# Antibody Fv variants against a YqcC-like protein

The target is a YqcC-like domain-containing protein from Shewanella: MRTVNAREKLLALETELAKQGLLSTVAPTEQALASTTPFACDVMPFEQWLQFIFLPKMHYLIDNQMPLPTAISIAPMAEHVWAANIEYKRVIQLLTELDALLSHAP

The starting antibody Fv, numbered sequentially along each chain: VH: QVQLQQSGPRLVRPSQTLSLTCAISGDSVSNTNFDWNWIRQSPSRGLEWLGYTYYSGSWNNDYAVSVKSRITVNPDTSRNQFTLQLNSVTPEDTALYYCARKRDYVPYFYWGQGTLVTVSS VL: QSALTQPASVSGSPGQSITISCTGTSSDIRDIEYVSWYQQHPDKAPKVLLYYYRNRPSGVSSRFSGSKSGNTASLTISGLQAEDQADYHCSSRLPSPRFVFGGGTKLTVL

Predicted complex (target, then binder):
């Protein structure tokens, strides 16, 4: 099931972000959450967009049986922002797999 | 910054319809990122979620089972507000009623000031 | 049963830490993951302290922290202050009803 596979990838991503110390306990401001810029890059670091916008929204869509996005490309952004961070290679791998899973989903 | 301003009668007789309005400023009731909720608080039941409305290509609702047969939550885009209607009230519906905004994927409410509604003859 | 259970009251002295529990009675794994905590002073609307059991919105003091273990979420208030005297509510998201609240906990600062 595509949604079951997507949930598993999201959970693995959350686990890896925690292992790498990329999670925060302080949420972005309401104004930052309202950003319309891709990846909210004008107002927050990429890992905070993942934690506070992308992951919660994906879980929300799955929980409410709503369509998952099919035109998504997160891994290139991760490769760009973490080009010098070899330690994040597994995070980037999980995002690549997630992009592939969602992009091939019709 | 968003503000929620509640209005409506504070005394309702049994068997009548309780009707409350929540006016929104700083946001739009049709903003697809938000759900518009009603929650009440009473000594006997504590905090109780009643229902919501939200826009996602069309208007959608969901209601608590305990009130589902009697409740309607309606948006009003022209006045930028949403309303609670609760039919056939009894004294057990006496409570402090709140409207509340929630970002669709974030599980916490931003609350209005509350309106104490007493149901008695 | 999808109710959330909180102690009716807790107390502590200024400067100490206290913990308020919120225990789910459902096997739904998201009961505790989606827990939010609210502080409510007398005659005021609830105000969020934490969501996703541990995330602190901007502007909330770092004295408020959250954790989970098993089917229990916990709110910890460190460096207790007189103004922390209030009611504390937990909430979670469930299939039905859509949202549920715990019974509330009255915190007394001695």
């Amino acid at each position: 099931m595509r949604t079951v596979n997507a949930r598993e990838k999201l959970l693995a991503l959350e686990t890896e972000l925690a292992k790498q110390g990329l999670l925060s306990t302080v949420a972005p401001t309401e104004q930052a959450l309202a950003s319309t810029t891709p990846f909210a890059c004008d107002v927050m670091p990429f890992e905070q967009w993942l934690q506070f916008i992308f992951l919660p929204k994906m879980h929300y869509l799955i929980d409410n049986q709503m369509p998952l996005p099919t035109a998504i490309s997160i891994a290139p952004m991760a490769e760009h922002v973490w080009a010098a961070n070899i330690e994040y290679k597994r995070v980037i791998q999980l995002l690549t797999e997630l992009d592939a899973l969602l992009s091939h989903a019709p | 910054q968003v503000q929620l301003q509640q209005s409506g009668p504070r005394l309702v007789r049994p068997s009548q319809t309780l009707s409350l309005t929540c006016a929104i400023s700083g946001d739009s009731v049709s903003n697809t990122n938000f759900d518009w909720n009603w929650i009440r608080q009473s000594p006997s039941r504590g905090l109780e979620w009643l229902g919501y409305t939200y826009y996602s290509g069309s208007w959608n609702n969901d209601y608590a089972v305990s009130v589902k047969s009697r409740i309607t939550v309606n948006p009003d885009t022209s006045r930028n507000q949403f309303t609670l209607q609760l039919n056939s009230v009894t004294p057990e519906d006496t409570a402090l009623y709140y409207c509340a905004r929630k970002r669709d994927y974030v599980p916490y409410f931003y609350w209005g000031q509350g309106t104490l509604v007493t149901v008695s003859s | 049963q999808s109710a959330l259970t909180q102690p009716a009251s807790v107390s502590g002295s200024p400067g100490q830490s206290i913990t308020i529990s919120c225990t789910g009675t459902s096997s739904d794994i998201r009961d505790i993951e989606y827990v939010s905590w609210y502080q409510q002073h007398p005659d005021k609307a609830p105000k969020v302290l934490l969501y996703y059991y541990r995330n602190r919105p901007s502007g909330v003091s770092s004295r408020f922290s959250g954790s989970k273990s098993g089917n229990t979420a916990s709110l910890t208030i460190s460096g207790l202050q007189a103004e922390d005297q209030a009611d504390y509510h937990c909430s979670s998201r469930l299939p039905s009803p859509r949202f549920v609240f715990g019974g509330g906990t009255k915190l007394t600062v001695l």

Every structure and every shift in binding described here is a prediction, not a measurement.

## Heavy Asp104Tyr

Heavy Asp104, in CDR-H3, forms a salt bridge with target Lys57 and rests against target Tyr60. Would you agree that tyrosine here makes a better binder than the starting design?

Predicted binding is far worse, so the start remains the running best. No reliable pose emerges. The salt bridge may matter in this particular background, but the contacts cannot confirm it.

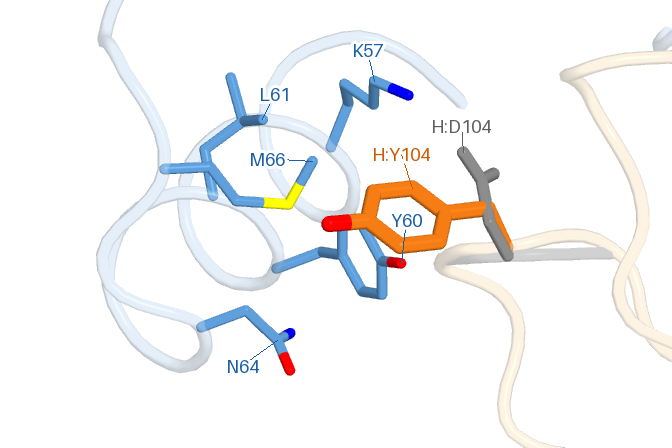
Heavy Asp104Tyr laid onto the earlier pose, with the old side chain gray, the new one orange and target residues, including Lys57 and Tyr60, blue. Each close-up shows one of several predicted models, with close polar atoms joined by dashes; some don't hold up in repeat predictions, and the text doesn't count them.

## Light Ser96Leu

Light Ser96, in CDR-L3, has no steady contact with the target. Does leucine make binding tighter or looser?

Tighter, by prediction, and this candidate becomes the running best. Leucine finds no steady contact either, but light Tyr34 now packs against target Asp63, so the benefit may be indirect.

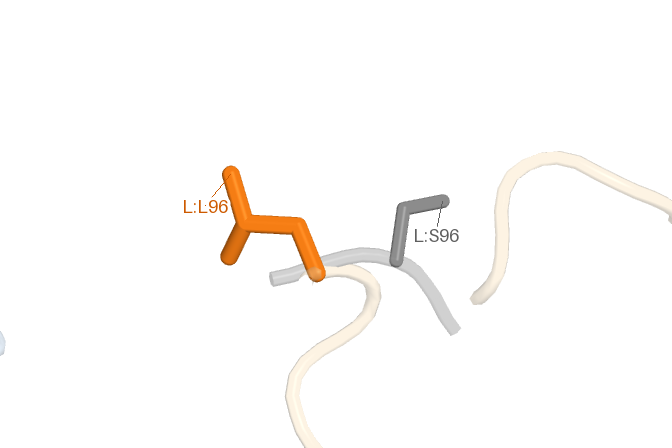
Light Ser96Leu, with no target residue near enough to draw.

## Light Glu33Gln + light Arg54Ala

Light Glu33, in CDR-L1, sits near the like charge of target Glu14, while light Arg54, in CDR-L2, leans on target Leu23. Do these changes affect binding at all?

Yes, they are predicted to weaken it greatly, and both are dropped. There is no dependable pose. Losing arginine's packing may outweigh any relief of repulsion, but neither change is tested alone.

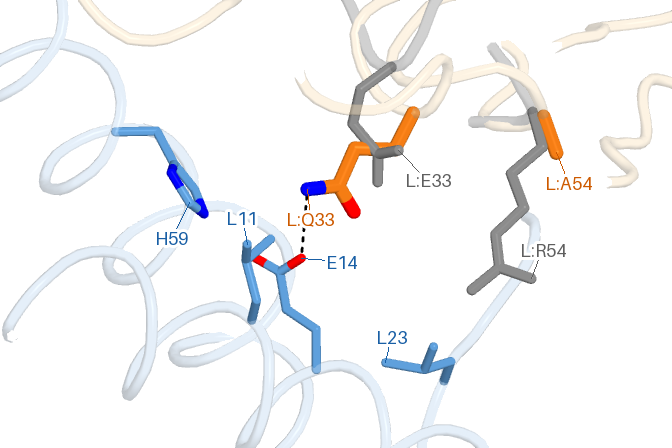
Light Glu33Gln + light Arg54Ala, with target Leu11, Glu14, Leu23 and His59.

## Light Asn55Ile

Light Asn55, in CDR-L2, lies against target Phe52. Isoleucine here beats the running best: true or false?

True, by a large predicted margin, and the change is carried forward. Isoleucine reaches target Thr25 and Ala27 as well as Phe52. Its branched hydrocarbon probably suits this largely nonpolar patch better than a polar amide does.

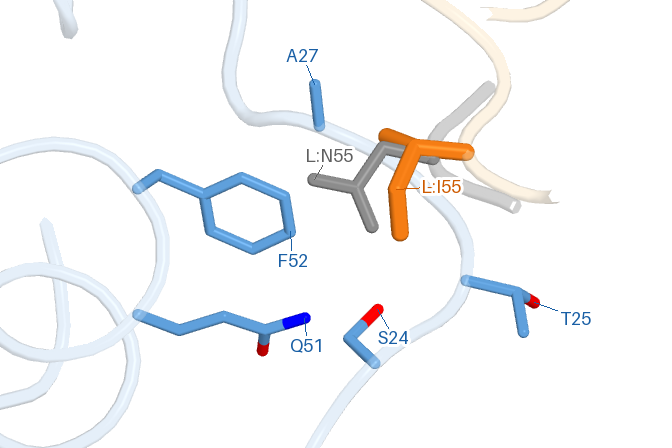
Light Asn55Ile beside target Thr25, Ala27 and Phe52.

## Heavy Ser56Ala

Heavy Ser56, in CDR-H2, only grazes target Met66. Will alanine strengthen or weaken binding?

Neither; modelled binding is about equal, and serine stays. The faint contact disappears, suggesting that it contributes little.

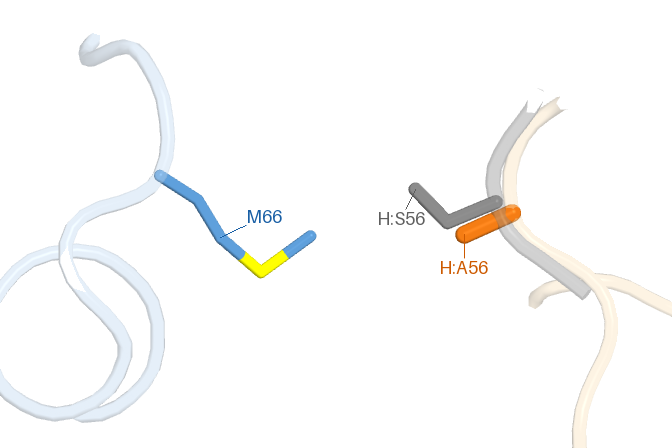
Heavy Ser56Ala with target Met66.

## Heavy Asp104Tyr + light Pro97Asn

Heavy Asp104 pairs with target Lys57 and touches target Tyr60, while light Pro97, in CDR-L3, has no steady partner. Does this combination make any difference?

Yes, predicted binding improves, and both changes join the running best. Heavy Tyr104 keeps the packing without the salt bridge, and heavy Tyr105 loses contact with target Ile53. Light Asn97 meets target Tyr60 and makes a backbone hydrogen bond to target Asn64. Since the heavy change fares badly alone, the light change is the likelier source of the gain.

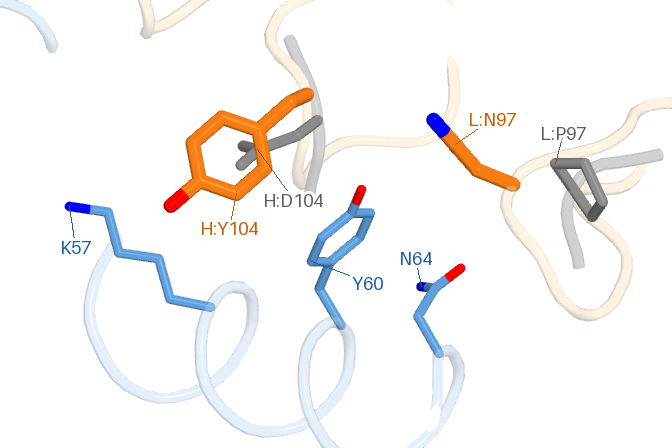
Heavy Asp104Tyr + light Pro97Asn, with target Lys57, Tyr60 and Asn64.

## Heavy Tyr105Pro + light Ile55Met

Heavy Tyr105, in CDR-H3, lies across the target's helical residues Pro56, Lys57 and Tyr60. Light Ile55 covers target Thr25, Ala27 and Phe52. Is this candidate a better binder than the running best?

No, it is computed to be far worse and is set aside, with no trustworthy pose. Proline removes an aromatic ring and constrains the loop, and flexible methionine may fit less snugly. Either could be responsible.

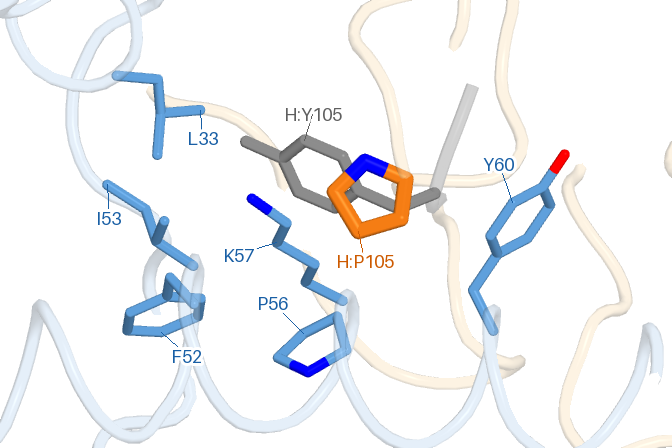
Heavy Tyr105Pro, with target residues including Pro56, Lys57 and Tyr60.

## Heavy Arg103Gly + light Ile55Asn

Heavy Arg103, in CDR-H3, forms a salt bridge with target Glu30 and touches target Leu33. Light Ile55 sits on target Thr25, Ala27 and Phe52. Does this candidate hold more tightly or more loosely?

Much more loosely, the prediction says, and the running best stands. No convincing pose is found. Asparagine undoes an earlier large gain, so any added cost of removing arginine is unknown.

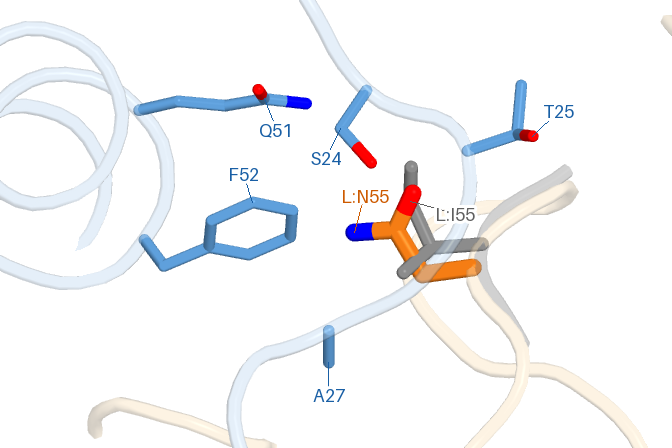
Light Ile55Asn laid onto the earlier pose, near target Thr25, Ala27 and Phe52.

## Heavy Tyr104Met + light Ile55Thr

Heavy Tyr104 rests on target Tyr60, and light Ile55 on target Thr25, Ala27 and Phe52. Does replacing both alter binding?

Yes, expected binding falls sharply, and neither change is kept. Methionine only brushes target Tyr60, while threonine retains target Ala27 and Phe52 but loses Thr25. Thinner packing at either site, or both, is a plausible cause.

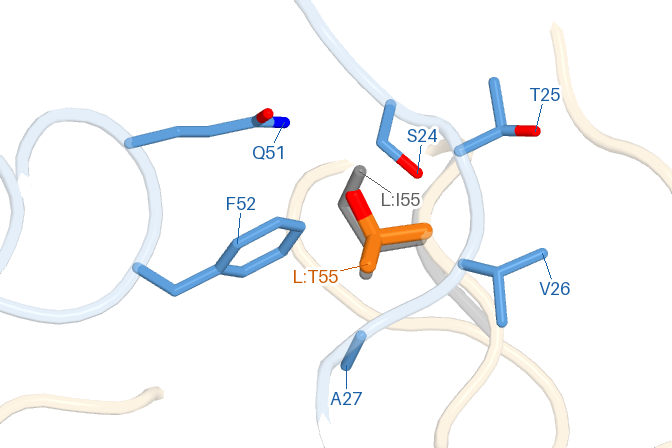
Light Ile55Thr, with target residues including Thr25, Ala27 and Phe52.

## Light Leu96Pro

In the running best, light Leu96 makes a backbone hydrogen bond to target Asn64. Proline here improves binding: agree or disagree?

Disagree; the prediction is about level, and leucine stays. Proline scarcely reaches target Asn64, and light Asn97 also loses its bond to that residue. These hydrogen bonds therefore seem dispensable.

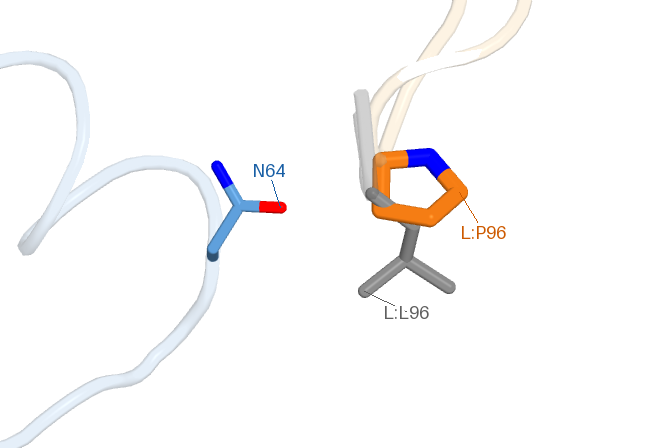
Light Leu96Pro beside target Asn64.

## Heavy Tyr108Leu

Heavy Tyr108, in CDR-H3, makes only glancing contact with target Glu30. Is binding firmer or weaker with leucine?

Weaker, as modelled, so tyrosine is retained. Leucine has no steady target contact. So small a loss hardly explains the result, though the ring might help support the loop.

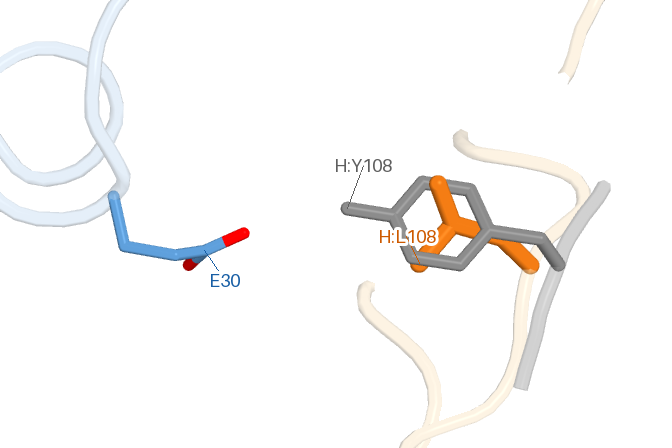
Heavy Tyr108Leu with target Glu30.

## Heavy Tyr104Asp

Heavy Tyr104 packs against target Tyr60. Does restoring aspartate do anything to binding?

Not really; it is predicted to be neutral, and tyrosine stays. Aspartate touches target Tyr60 and regains the salt bridge with target Lys57, while heavy Tyr105 again meets target Ile53. The tie points to light Pro97Asn as the source of the earlier paired gain, and suggests that the salt bridge is optional in this background.

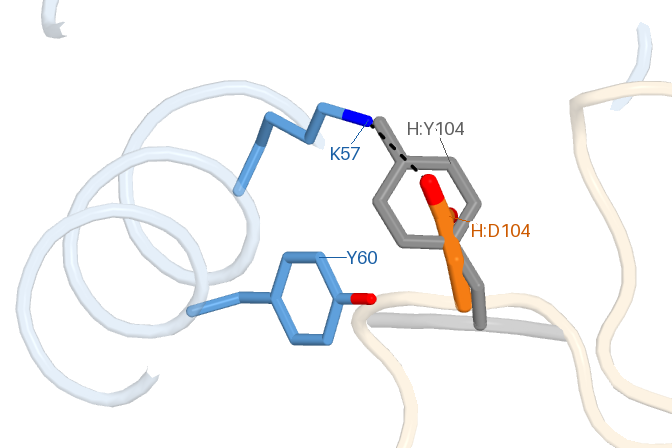
Heavy Tyr104Asp with target Lys57 and Tyr60.

## Heavy Tyr105Leu + light Leu96Tyr

Heavy Tyr105 covers target Pro56, Lys57 and Tyr60, and light Leu96 has its backbone bond to target Asn64. Would you expect this candidate to beat the running best?

It is predicted to bind far worse and is dropped. Heavy Leu105 touches the same three residues, light Tyr96 keeps the bond and adds packing on target Asn64, and light Ser58 loses target Thr29. Leucine may be a poor substitute for the broad ring of heavy Tyr105, but the two changes cannot be separated.

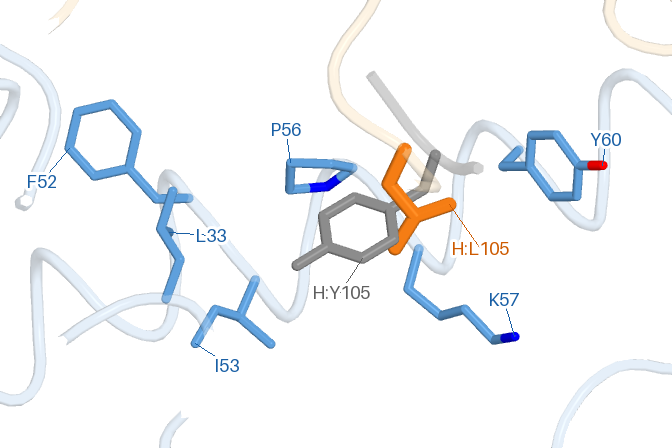
Heavy Tyr105Leu, with target residues including Pro56, Lys57 and Tyr60.

## Light Asn97Gly

Light Asn97 touches target Tyr60 and makes a backbone hydrogen bond to target Asn64. Does glycine tighten or loosen binding?

Neither; computed binding is much the same, and asparagine remains. Glycine keeps the bond but loses the packing. The earlier benefit may thus come more from removing a rigid proline than from adding asparagine.

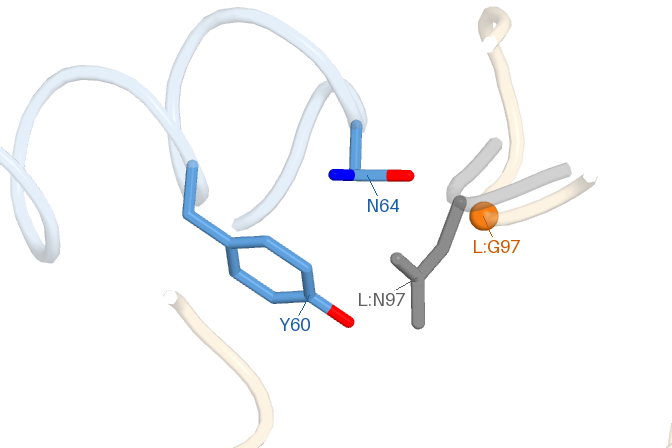
Light Asn97Gly with target Tyr60 and Asn64.

## Heavy Asn33Asp + light Asp31Leu

Neither heavy Asn33, in CDR-H1, nor light Asp31, in CDR-L1, steadily touches the target. Do these changes have any effect?

Yes, they strengthen predicted binding, and both enter the running best. Neither new residue has a steady partner, so the contacts do not explain the gain, and neither change can be credited alone.

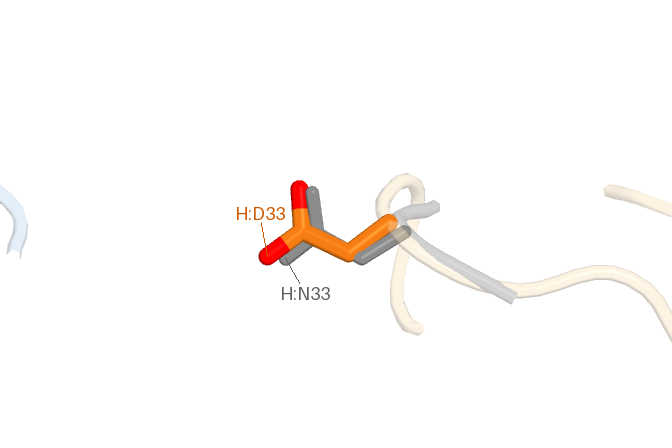
Heavy Asn33Asp, with no target residue near enough to draw.

## Heavy Tyr104Phe + light Leu96Phe

Heavy Tyr104 lies against target Tyr60, and light Leu96 bonds through its backbone to target Asn64. Two phenylalanines make a better binder: true or false?

False; predicted binding is about equal, and the running best is unchanged. Both keep the old contacts, with heavy Phe104 adding target Lys57 and light Phe96 packing against target Asn64 and Gln65. The extra contact apparently brings little net benefit.

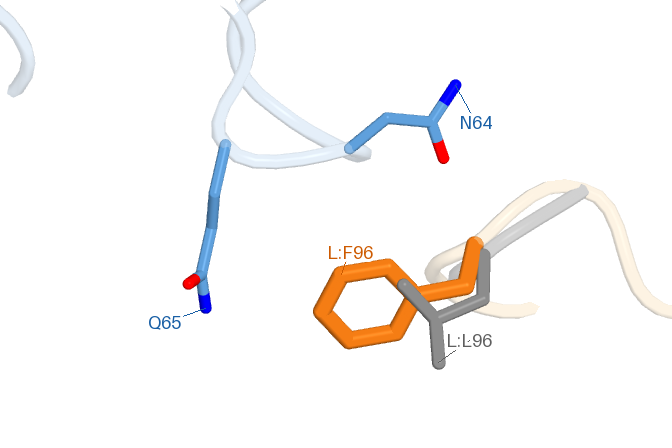
Light Leu96Phe with target Asn64 and Gln65.

## The overall best

The best design carries heavy Asn33Asp + Asp104Tyr and light Asp31Leu + Asn55Ile + Ser96Leu + Pro97Asn. It is predicted to bind far better than the start, with a confidently modelled interface.

Its sequence is: VH: QVQLQQSGPRLVRPSQTLSLTCAISGDSVSNTDFDWNWIRQSPSRGLEWLGYTYYSGSWNNDYAVSVKSRITVNPDTSRNQFTLQLNSVTPEDTALYYCARKRYYVPYFYWGQGTLVTVSS VL: QSALTQPASVSGSPGQSITISCTGTSSDIRLIEYVSWYQQHPDKAPKVLLYYYRIRPSGVSSRFSGSKSGNTASLTISGLQAEDQADYHCSSRLPLNRFVFGGGTKLTVL

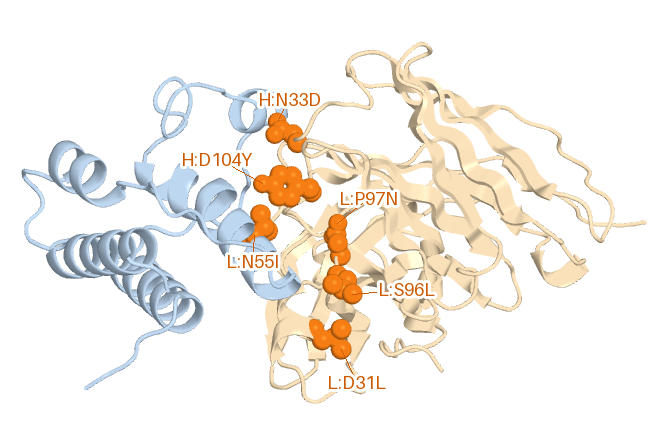
The whole final complex, with the target pale blue, the binder pale orange and side chains that differ from the start as orange spheres.

## What this target wants from a binder

The predictions most clearly favor a branched, nonpolar isoleucine at light 55, against target Thr25, Ala27 and Phe52. They also favor tyrosine over leucine at heavy 108, which hydrogen-bonds to target Glu30 in the final model. An aromatic ring at heavy 105, across target Pro56, Lys57 and Tyr60, and a positive arginine at heavy 103, facing target Glu30, look worth keeping, although both are replaced only in paired changes. Light Tyr34 and Arg93 engage target Asp63, and the backbone of light Arg56 bonds to target Thr25 and Ala27, but these positions are untested.

In CDR-L3, the predictions prefer leucine to serine at light 96, where proline also serves, and asparagine or glycine to proline at light 97. With light Asn97 present, heavy 104 accepts aspartate or an aromatic residue. Heavy Asp33 and light Leu31 are favored as a pair.

The predictions argue against small polar residues at light 55, against stripping the large side chains from heavy 103, 105 and 108, and against combining light Glu33Gln + Arg54Ala. Extra contacts around target Asn64 show no clear predicted reward.